Our starting design is a nanobody that sits across the helices and strands of a NIPSNAP protein from Flavobacteriaceae.

Target sequence: MITCHLKYIIDPYQLAAFEDYSKRWIKIVNRLGGQHHGYFMPSEGANNIAYALFSFPSFADYENYRKKMFSKDDKECVEAFKIAEDTRCIISYERNFLRPVFE

Starting nanobody: QVQLQESGGGLVQPGGSLRLSCAASGFTFSRHEMSWVRQAPGEGREWVSSIDNNPGHKYYADSVKGRFTIARDNVKNTLYLLMDSLKSDDTAVYYCARDFEFILPRNSWGQGTQVTVSS

The binder's Glu33, in CDR1, forms salt bridges with target Arg66 and Arg95. From CDR3, Phe100 rests against both arginines and target Phe70 and Tyr93, while CDR2 lies along the helix bearing Arg66. Numbering is sequential along each chain and follows no antibody scheme.

All structures and effects here are computed predictions, untested in the lab. Each mutant is built on, and compared with, the best design so far: the incumbent.

What happens when the binder takes Glu33Thr, Asp99Ala and Phe102Leu together?

Result: Predicted affinity decreases. The mutant cannot be placed reliably, so its contacts are unknown. It gives up two acids near target Arg95, including the salt-bridging Glu33, and an aromatic ring that touched target Phe70. Lost charge pairing is plausible, but no single change can be blamed.

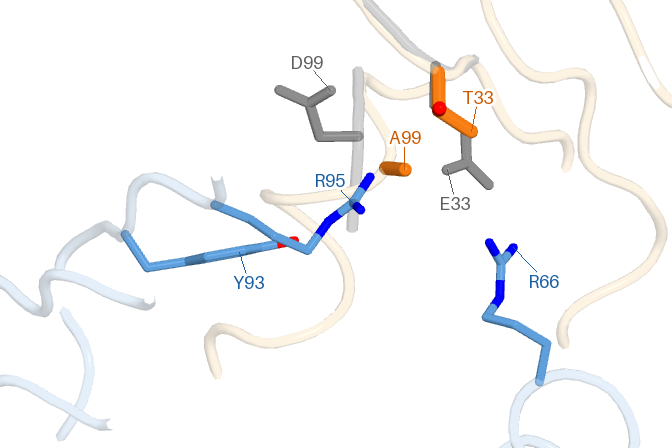
Glu33Thr and Asp99Ala laid onto the incumbent's pose near target Arg66, Tyr93 and Arg95, with old side chains gray, new ones orange and target residues blue. In every panel, a dashed line is a polar contact in that particular model; the text follows the consensus of the predictions, so the two can differ.

How does Ser50Lys in CDR2 fare?

Result: The modelled interaction gets weaker. Ser50 hydrogen-bonds to target Arg66, so lysine would put a long, positive side chain beside another. Repulsion or crowding is likely, though no dependable structure emerges.

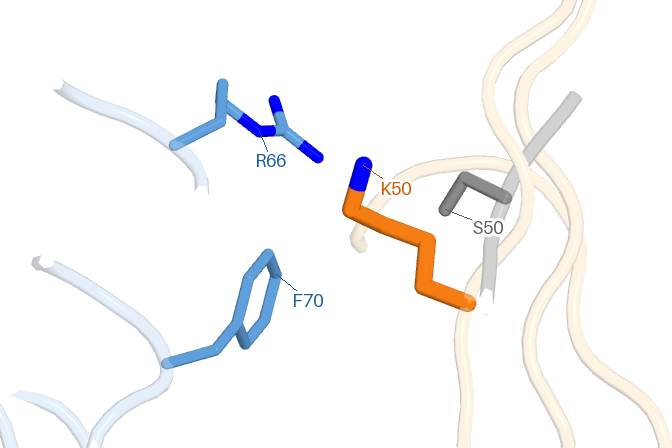
Ser50Lys beside target Arg66 and Phe70.

What about Ser50Gly at the same spot?

Result: Predicted affinity is essentially unchanged, and the incumbent keeps serine. Glycine only grazes target Arg66, suggesting that the hydrogen bond is worth little and that lysine's problem is what it adds.

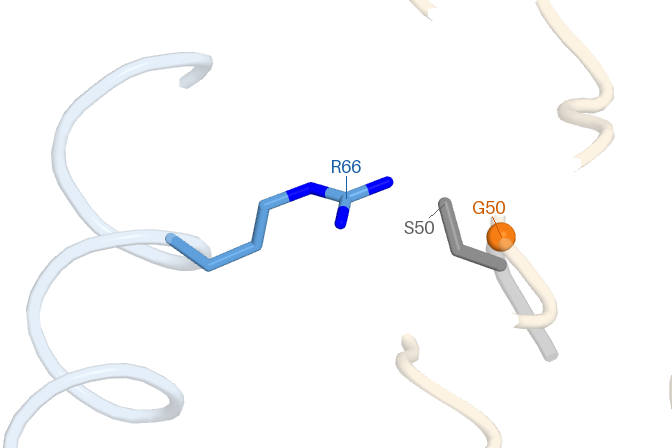
Ser50Gly beside target Arg66.

What do Asp52Lys, Phe100Tyr and Leu104Val do as a set?

Result: They are predicted to weaken binding, and the pose becomes uncertain. Asp52 has no regular partner, but lysine there brings positive charge toward the target's arginines. Tyrosine adds a hydroxyl to a well-surrounded ring, and valine shortens a side chain lying on target Ile90 and Ser92. Any of these could matter.

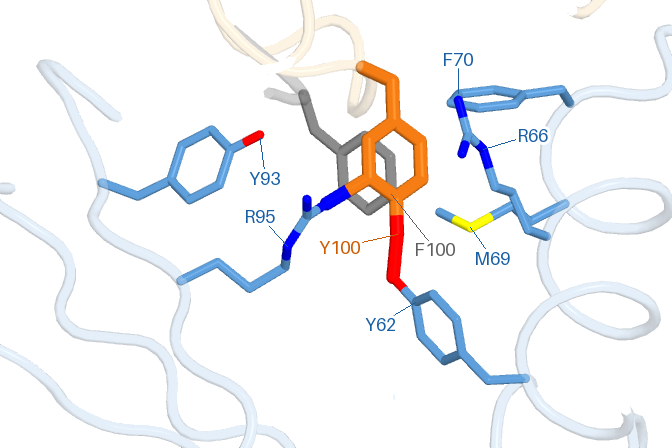
Phe100Tyr among target Tyr62, Arg66, Met69, Phe70, Tyr93 and Arg95.

How about pairing Asp52Met in CDR2 with Glu101Tyr in CDR3?

Result: Predicted affinity increases, and both changes enter the incumbent. Met52 settles against target Arg95 and Phe97, where aspartate made no lasting contact. Tyr101 loses the backbone hydrogen bond that Glu101 made to target Tyr93 and finds no consistent partner, although neighboring Phe102 now reaches target Phe81. This pair alone cannot tell us which change helps.

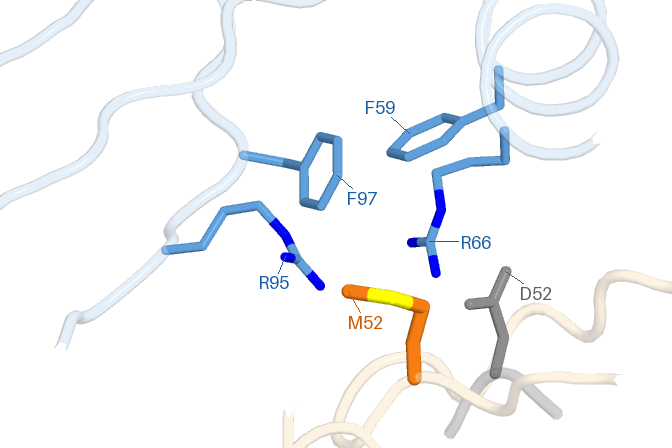
Asp52Met with target Phe59, Arg66, Arg95 and Phe97.

What does Phe100Lys do to this incumbent?

Result: The modelled interaction gets much weaker, with no trustworthy pose. The ring was nestled among target Arg66, Met69, Phe70, Tyr93 and Arg95. In this arrangement, lysine probably sacrifices packing while pushing a positive charge toward two arginines.

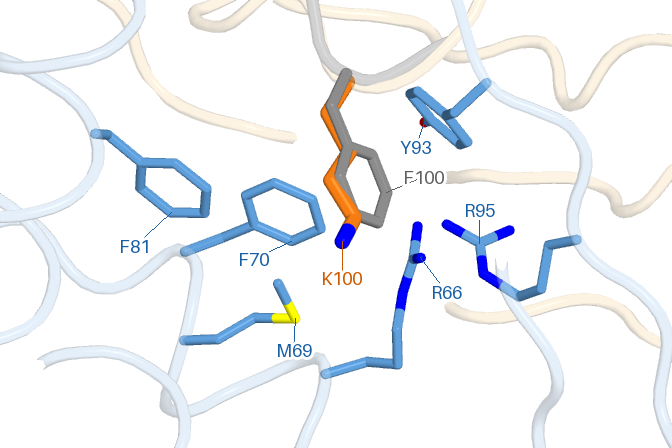
Phe100Lys among target Arg66, Met69, Phe70, Phe81, Tyr93 and Arg95.

Where do Met52Asp, His57Phe and Ile103Pro lead?

Result: Predicted affinity decreases. Asp52 forms a salt bridge with target Arg95, and Phe57 touches target Phe59 as histidine did. Ile103, however, covered target Phe81, Ala84, Ile90 and Tyr93, while proline reaches only Ala84. That lost packing, or proline's constraint on the CDR3 backbone, may be the cost.

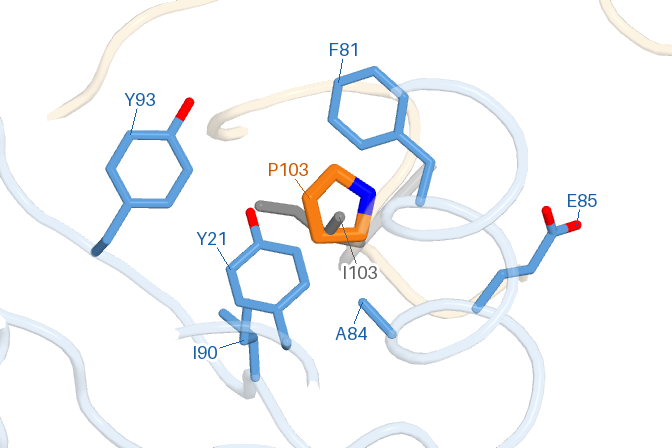
Ile103Pro near target Phe81, Ala84, Ile90 and Tyr93.

And Met52Asp by itself?

Result: This change is predicted to strengthen binding and is carried forward. Aspartate trades methionine's packing for salt bridges to target Arg66 and Arg95, apparently outweighing binder Phe100's lost contact with Arg95. The previous setback therefore points to His57Phe, Ile103Pro or both. The incumbent now differs from the start only by Glu101Tyr, which isolates that change as favorable.

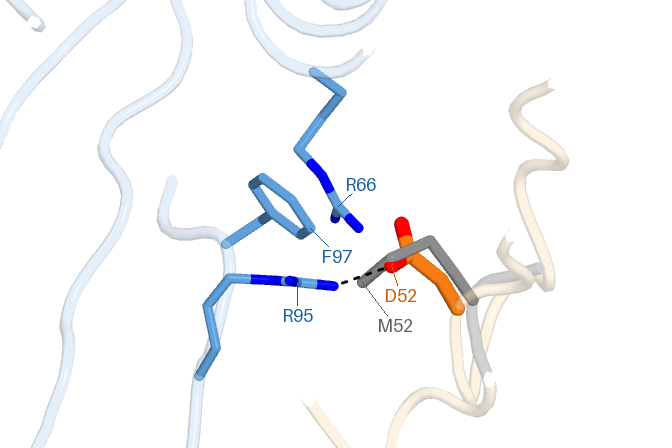
Met52Asp with target Arg66, Arg95 and Phe97.

What comes of changing CDR3 with Phe100Lys, Leu104Phe and Pro105Ser?

Result: The modelled interaction gets stronger, making this the incumbent, and the nanobody shifts on the target. Leu104 made a backbone hydrogen bond to target Arg88, whereas Phe104 lies against target Phe70, Ser71, Lys72, Val78 and Phe81. Pro105 only brushed Arg88, but Ser105 hydrogen-bonds to target Glu85, which loses its salt bridge to binder Arg45.

Lys100 contacts target Phe70 and Phe81, despite the nearby positive charge of target Arg95, and binder Tyr101 gains packing against target Phe81 and Ala84. The altered pose may explain why a lysine that was so costly earlier is now accommodated.

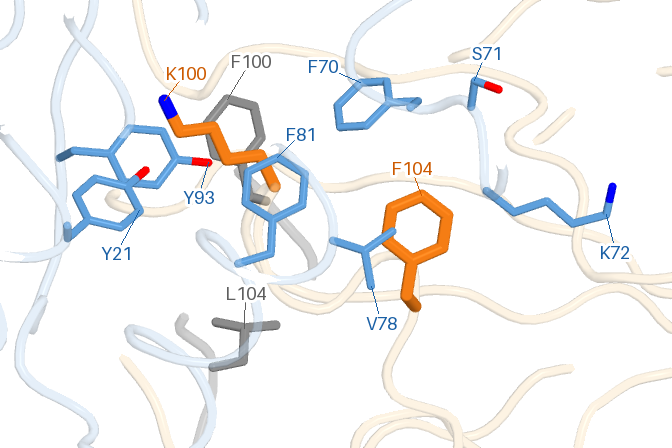
Phe100Lys and Leu104Phe with target Phe70, Ser71, Lys72, Val78, Phe81 and Tyr93.

How do Tyr101Asp and Ile103Pro play out?

Result: Predicted affinity decreases sharply, and the complex cannot be modelled with confidence. Tyr101 lay across target Phe81, Ala84, Ile90 and Tyr93, a largely hydrophobic surface that should suit a small acid poorly. Proline replaces an isoleucine touching target Phe70 and may also distort the loop.

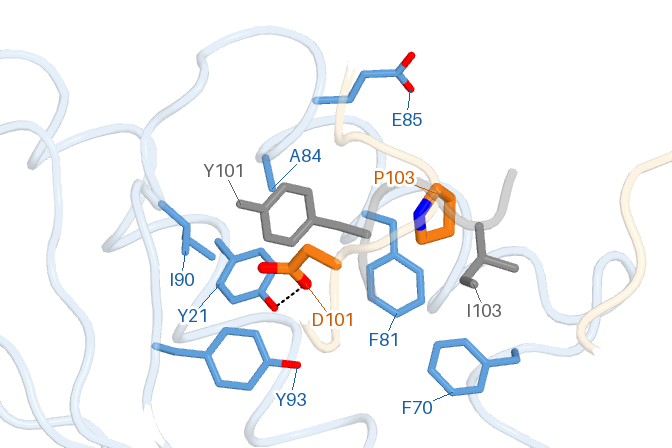
Tyr101Asp and Ile103Pro near target Phe70, Phe81, Ala84, Ile90 and Tyr93.

What is the effect of Ile103Trp alone?

Result: It is predicted to weaken binding greatly. Tryptophan keeps the contact with target Phe70 and adds Phe81, but its neighbors are disturbed. Binder Phe102 leaves target Glu85 and Arg88 for Phe70, and binder Phe104 loses target Lys72. The bulkier ring seems to upset the fit of the loop.

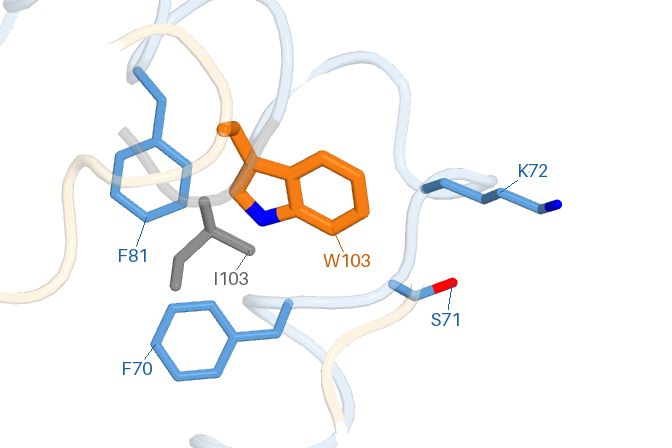
Ile103Trp beside target Phe70, Ser71, Lys72 and Phe81.

What if His57Tyr is combined with Tyr101Leu?

Result: The modelled interaction gets far weaker. Tyr57 touches target Phe59 as well as Phe97, histidine's partner. Leu101 retains only target Ile90 from tyrosine's broad footprint, making it the likelier culprit, though the two changes are not separated.

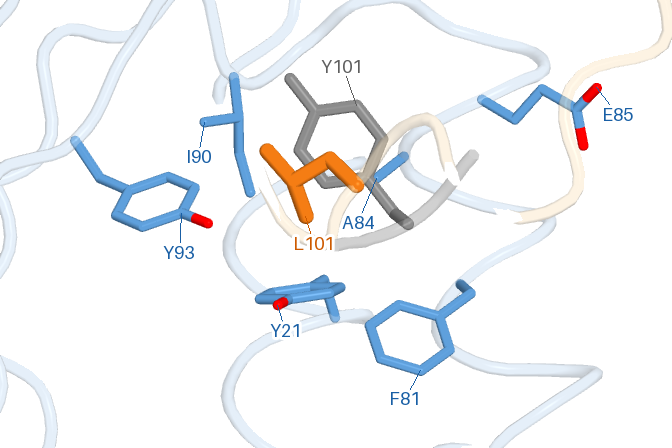
Tyr101Leu near target Phe81, Ala84, Ile90 and Tyr93.

How does the design respond to His32Ala in CDR1?

Result: Predicted affinity decreases. Histidine leans on Ser92 in a target strand, and alanine appears too short to maintain that contact.

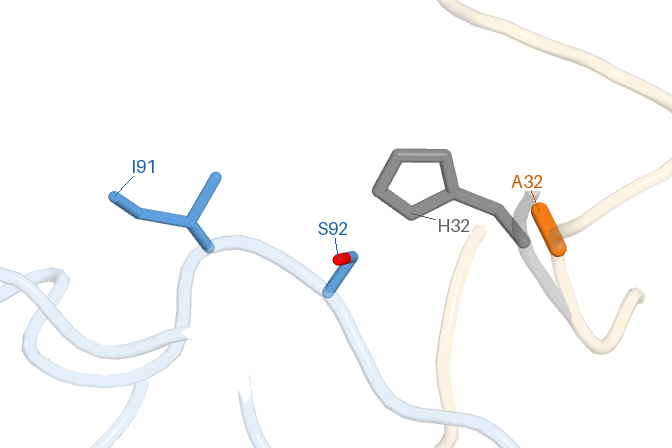
His32Ala beside target Ile91 and Ser92.

What does Asp99Gly do at the start of CDR3?

Result: Binding is predicted to weaken substantially. Aspartate rested against target Tyr93, which glycine hardly reaches. The nanobody moves, gaining contacts with target Glu94 and Arg88, but binder Trp47, His57 and Tyr101 lose target Lys67, Phe97 and Ala84, respectively. Asp99 may help hold the loop in a shape that flexible glycine cannot.

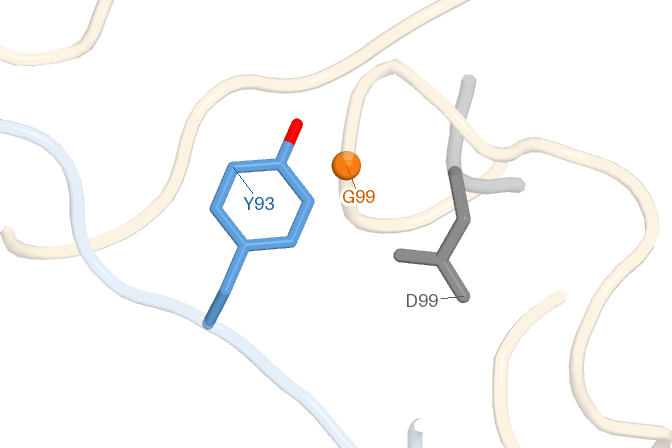
Asp99Gly beside target Tyr93.

How about Glu33Phe with Tyr101Val?

Result: There is a large decrease in predicted affinity, and no reliable pose. Phenylalanine cannot reproduce Glu33's salt bridges to target Arg66 and Arg95 or its hydrogen bond to target Tyr93. Valine offers much less surface than Tyr101. Both losses could contribute.

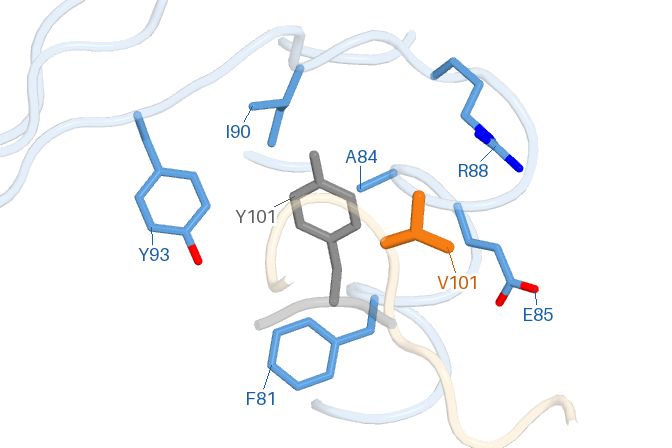
Tyr101Val laid onto the incumbent's pose near target Phe81, Ala84, Ile90 and Tyr93.

What happens with Pro55Thr in CDR2?

Result: Predicted affinity increases, and the incumbent takes the change. Proline had no stable contact, whereas threonine meets target Phe97. Next door, binder Asn54 gains hydrogen bonds to target Glu94 and the backbone of Arg95. Removing proline's rigid ring plausibly lets CDR2 settle along this strand.

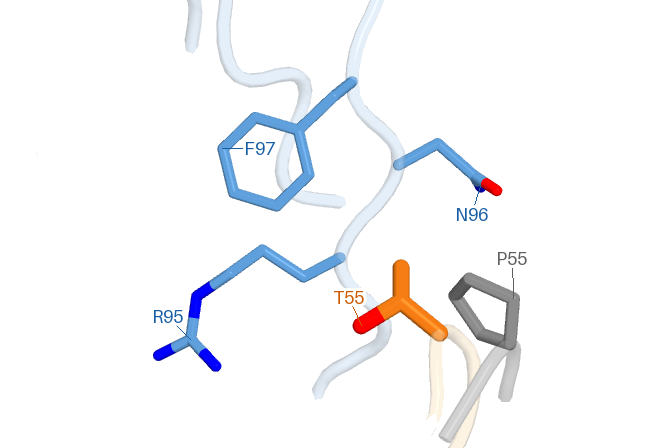
Pro55Thr beside target Arg95, Asn96 and Phe97.

What does the reversal Lys100Phe do in this setting?

Result: The modelled interaction stays about as strong, so lysine remains. Phenylalanine gives up hydrogen bonds to target Tyr8 and Tyr21, but adds packing against target Tyr21 and Met69 and removes the charge near target Arg95. These effects seem to cancel, hinting that the earlier CDR3 gain owed more to Phe104, Ser105 or both.

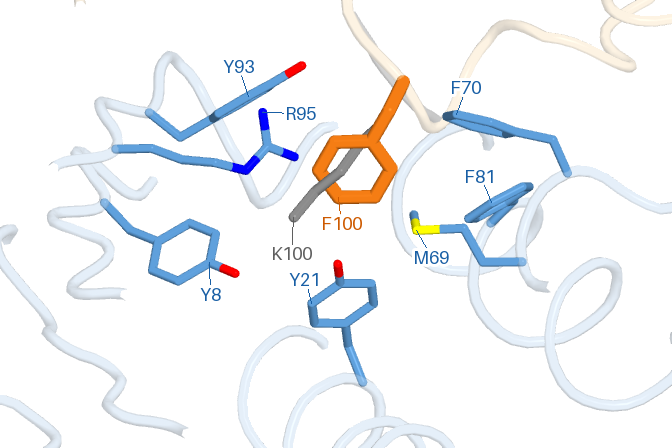
Lys100Phe among target Tyr8, Tyr21, Met69, Phe70, Phe81, Tyr93 and Arg95.

How do Thr55Glu and Phe102Tyr fare together?

Result: The pair is predicted to weaken binding. Glu55 loses threonine's contact with target Phe97, and binder Asn54 loses hydrogen bonds to target Asn96 and the Arg95 backbone. Tyr102 keeps target Glu85 but lets go of Arg88. Either loop could account for the decline.

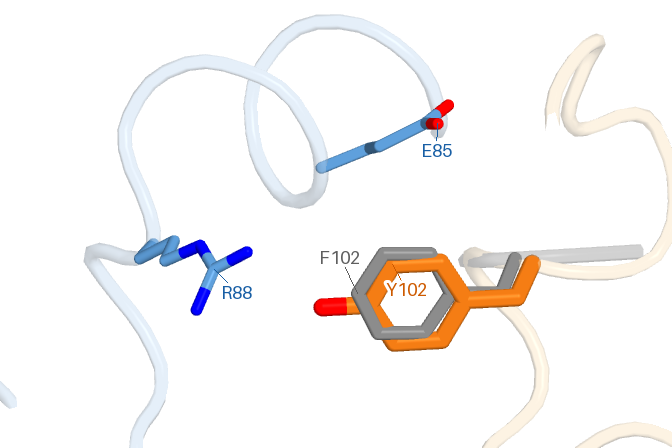
Phe102Tyr beside target Glu85 and Arg88.

The best design overall carries Pro55Thr, Phe100Lys, Glu101Tyr, Leu104Phe and Pro105Ser. Its predicted affinity is far higher than the starting design's, and its interface is modelled with confidence.

Its sequence: QVQLQESGGGLVQPGGSLRLSCAASGFTFSRHEMSWVRQAPGEGREWVSSIDNNTGHKYYADSVKGRFTIARDNVKNTLYLLMDSLKSDDTAVYYCARDKYFIFSRNSWGQGTQVTVSS

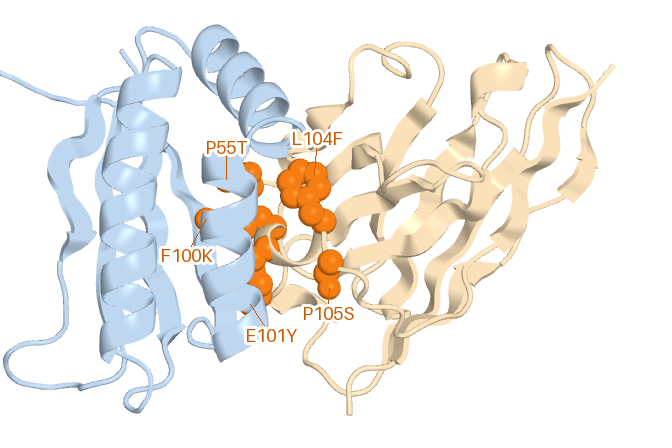
The whole final complex, with the target pale blue, the binder pale orange and side chains that differ from the start as orange spheres.

For this target, the predictions favor acids facing its Arg66 and Arg95, supplied by binder Glu33 and Asp52. They also favor aromatic rings at binder positions 101 and 104, spread over the hydrophobic surface around target Phe70, Phe81 and Ile90, with Ser105 offering a hydrogen bond to target Glu85. In CDR2, Asn54 and Thr55 suit the target strand running from Glu94 to Phe97. Binder His32 and Asp99 are worth keeping, while position 100 accepts lysine or phenylalanine once Phe104 and Ser105 are present.

The predictions argue against lysine at binder position 50 and tryptophan at 103. With less certainty, because these changes come only in combinations, they also discourage proline at 103, losing the acid at 33, and replacing Tyr101 with a smaller side chain.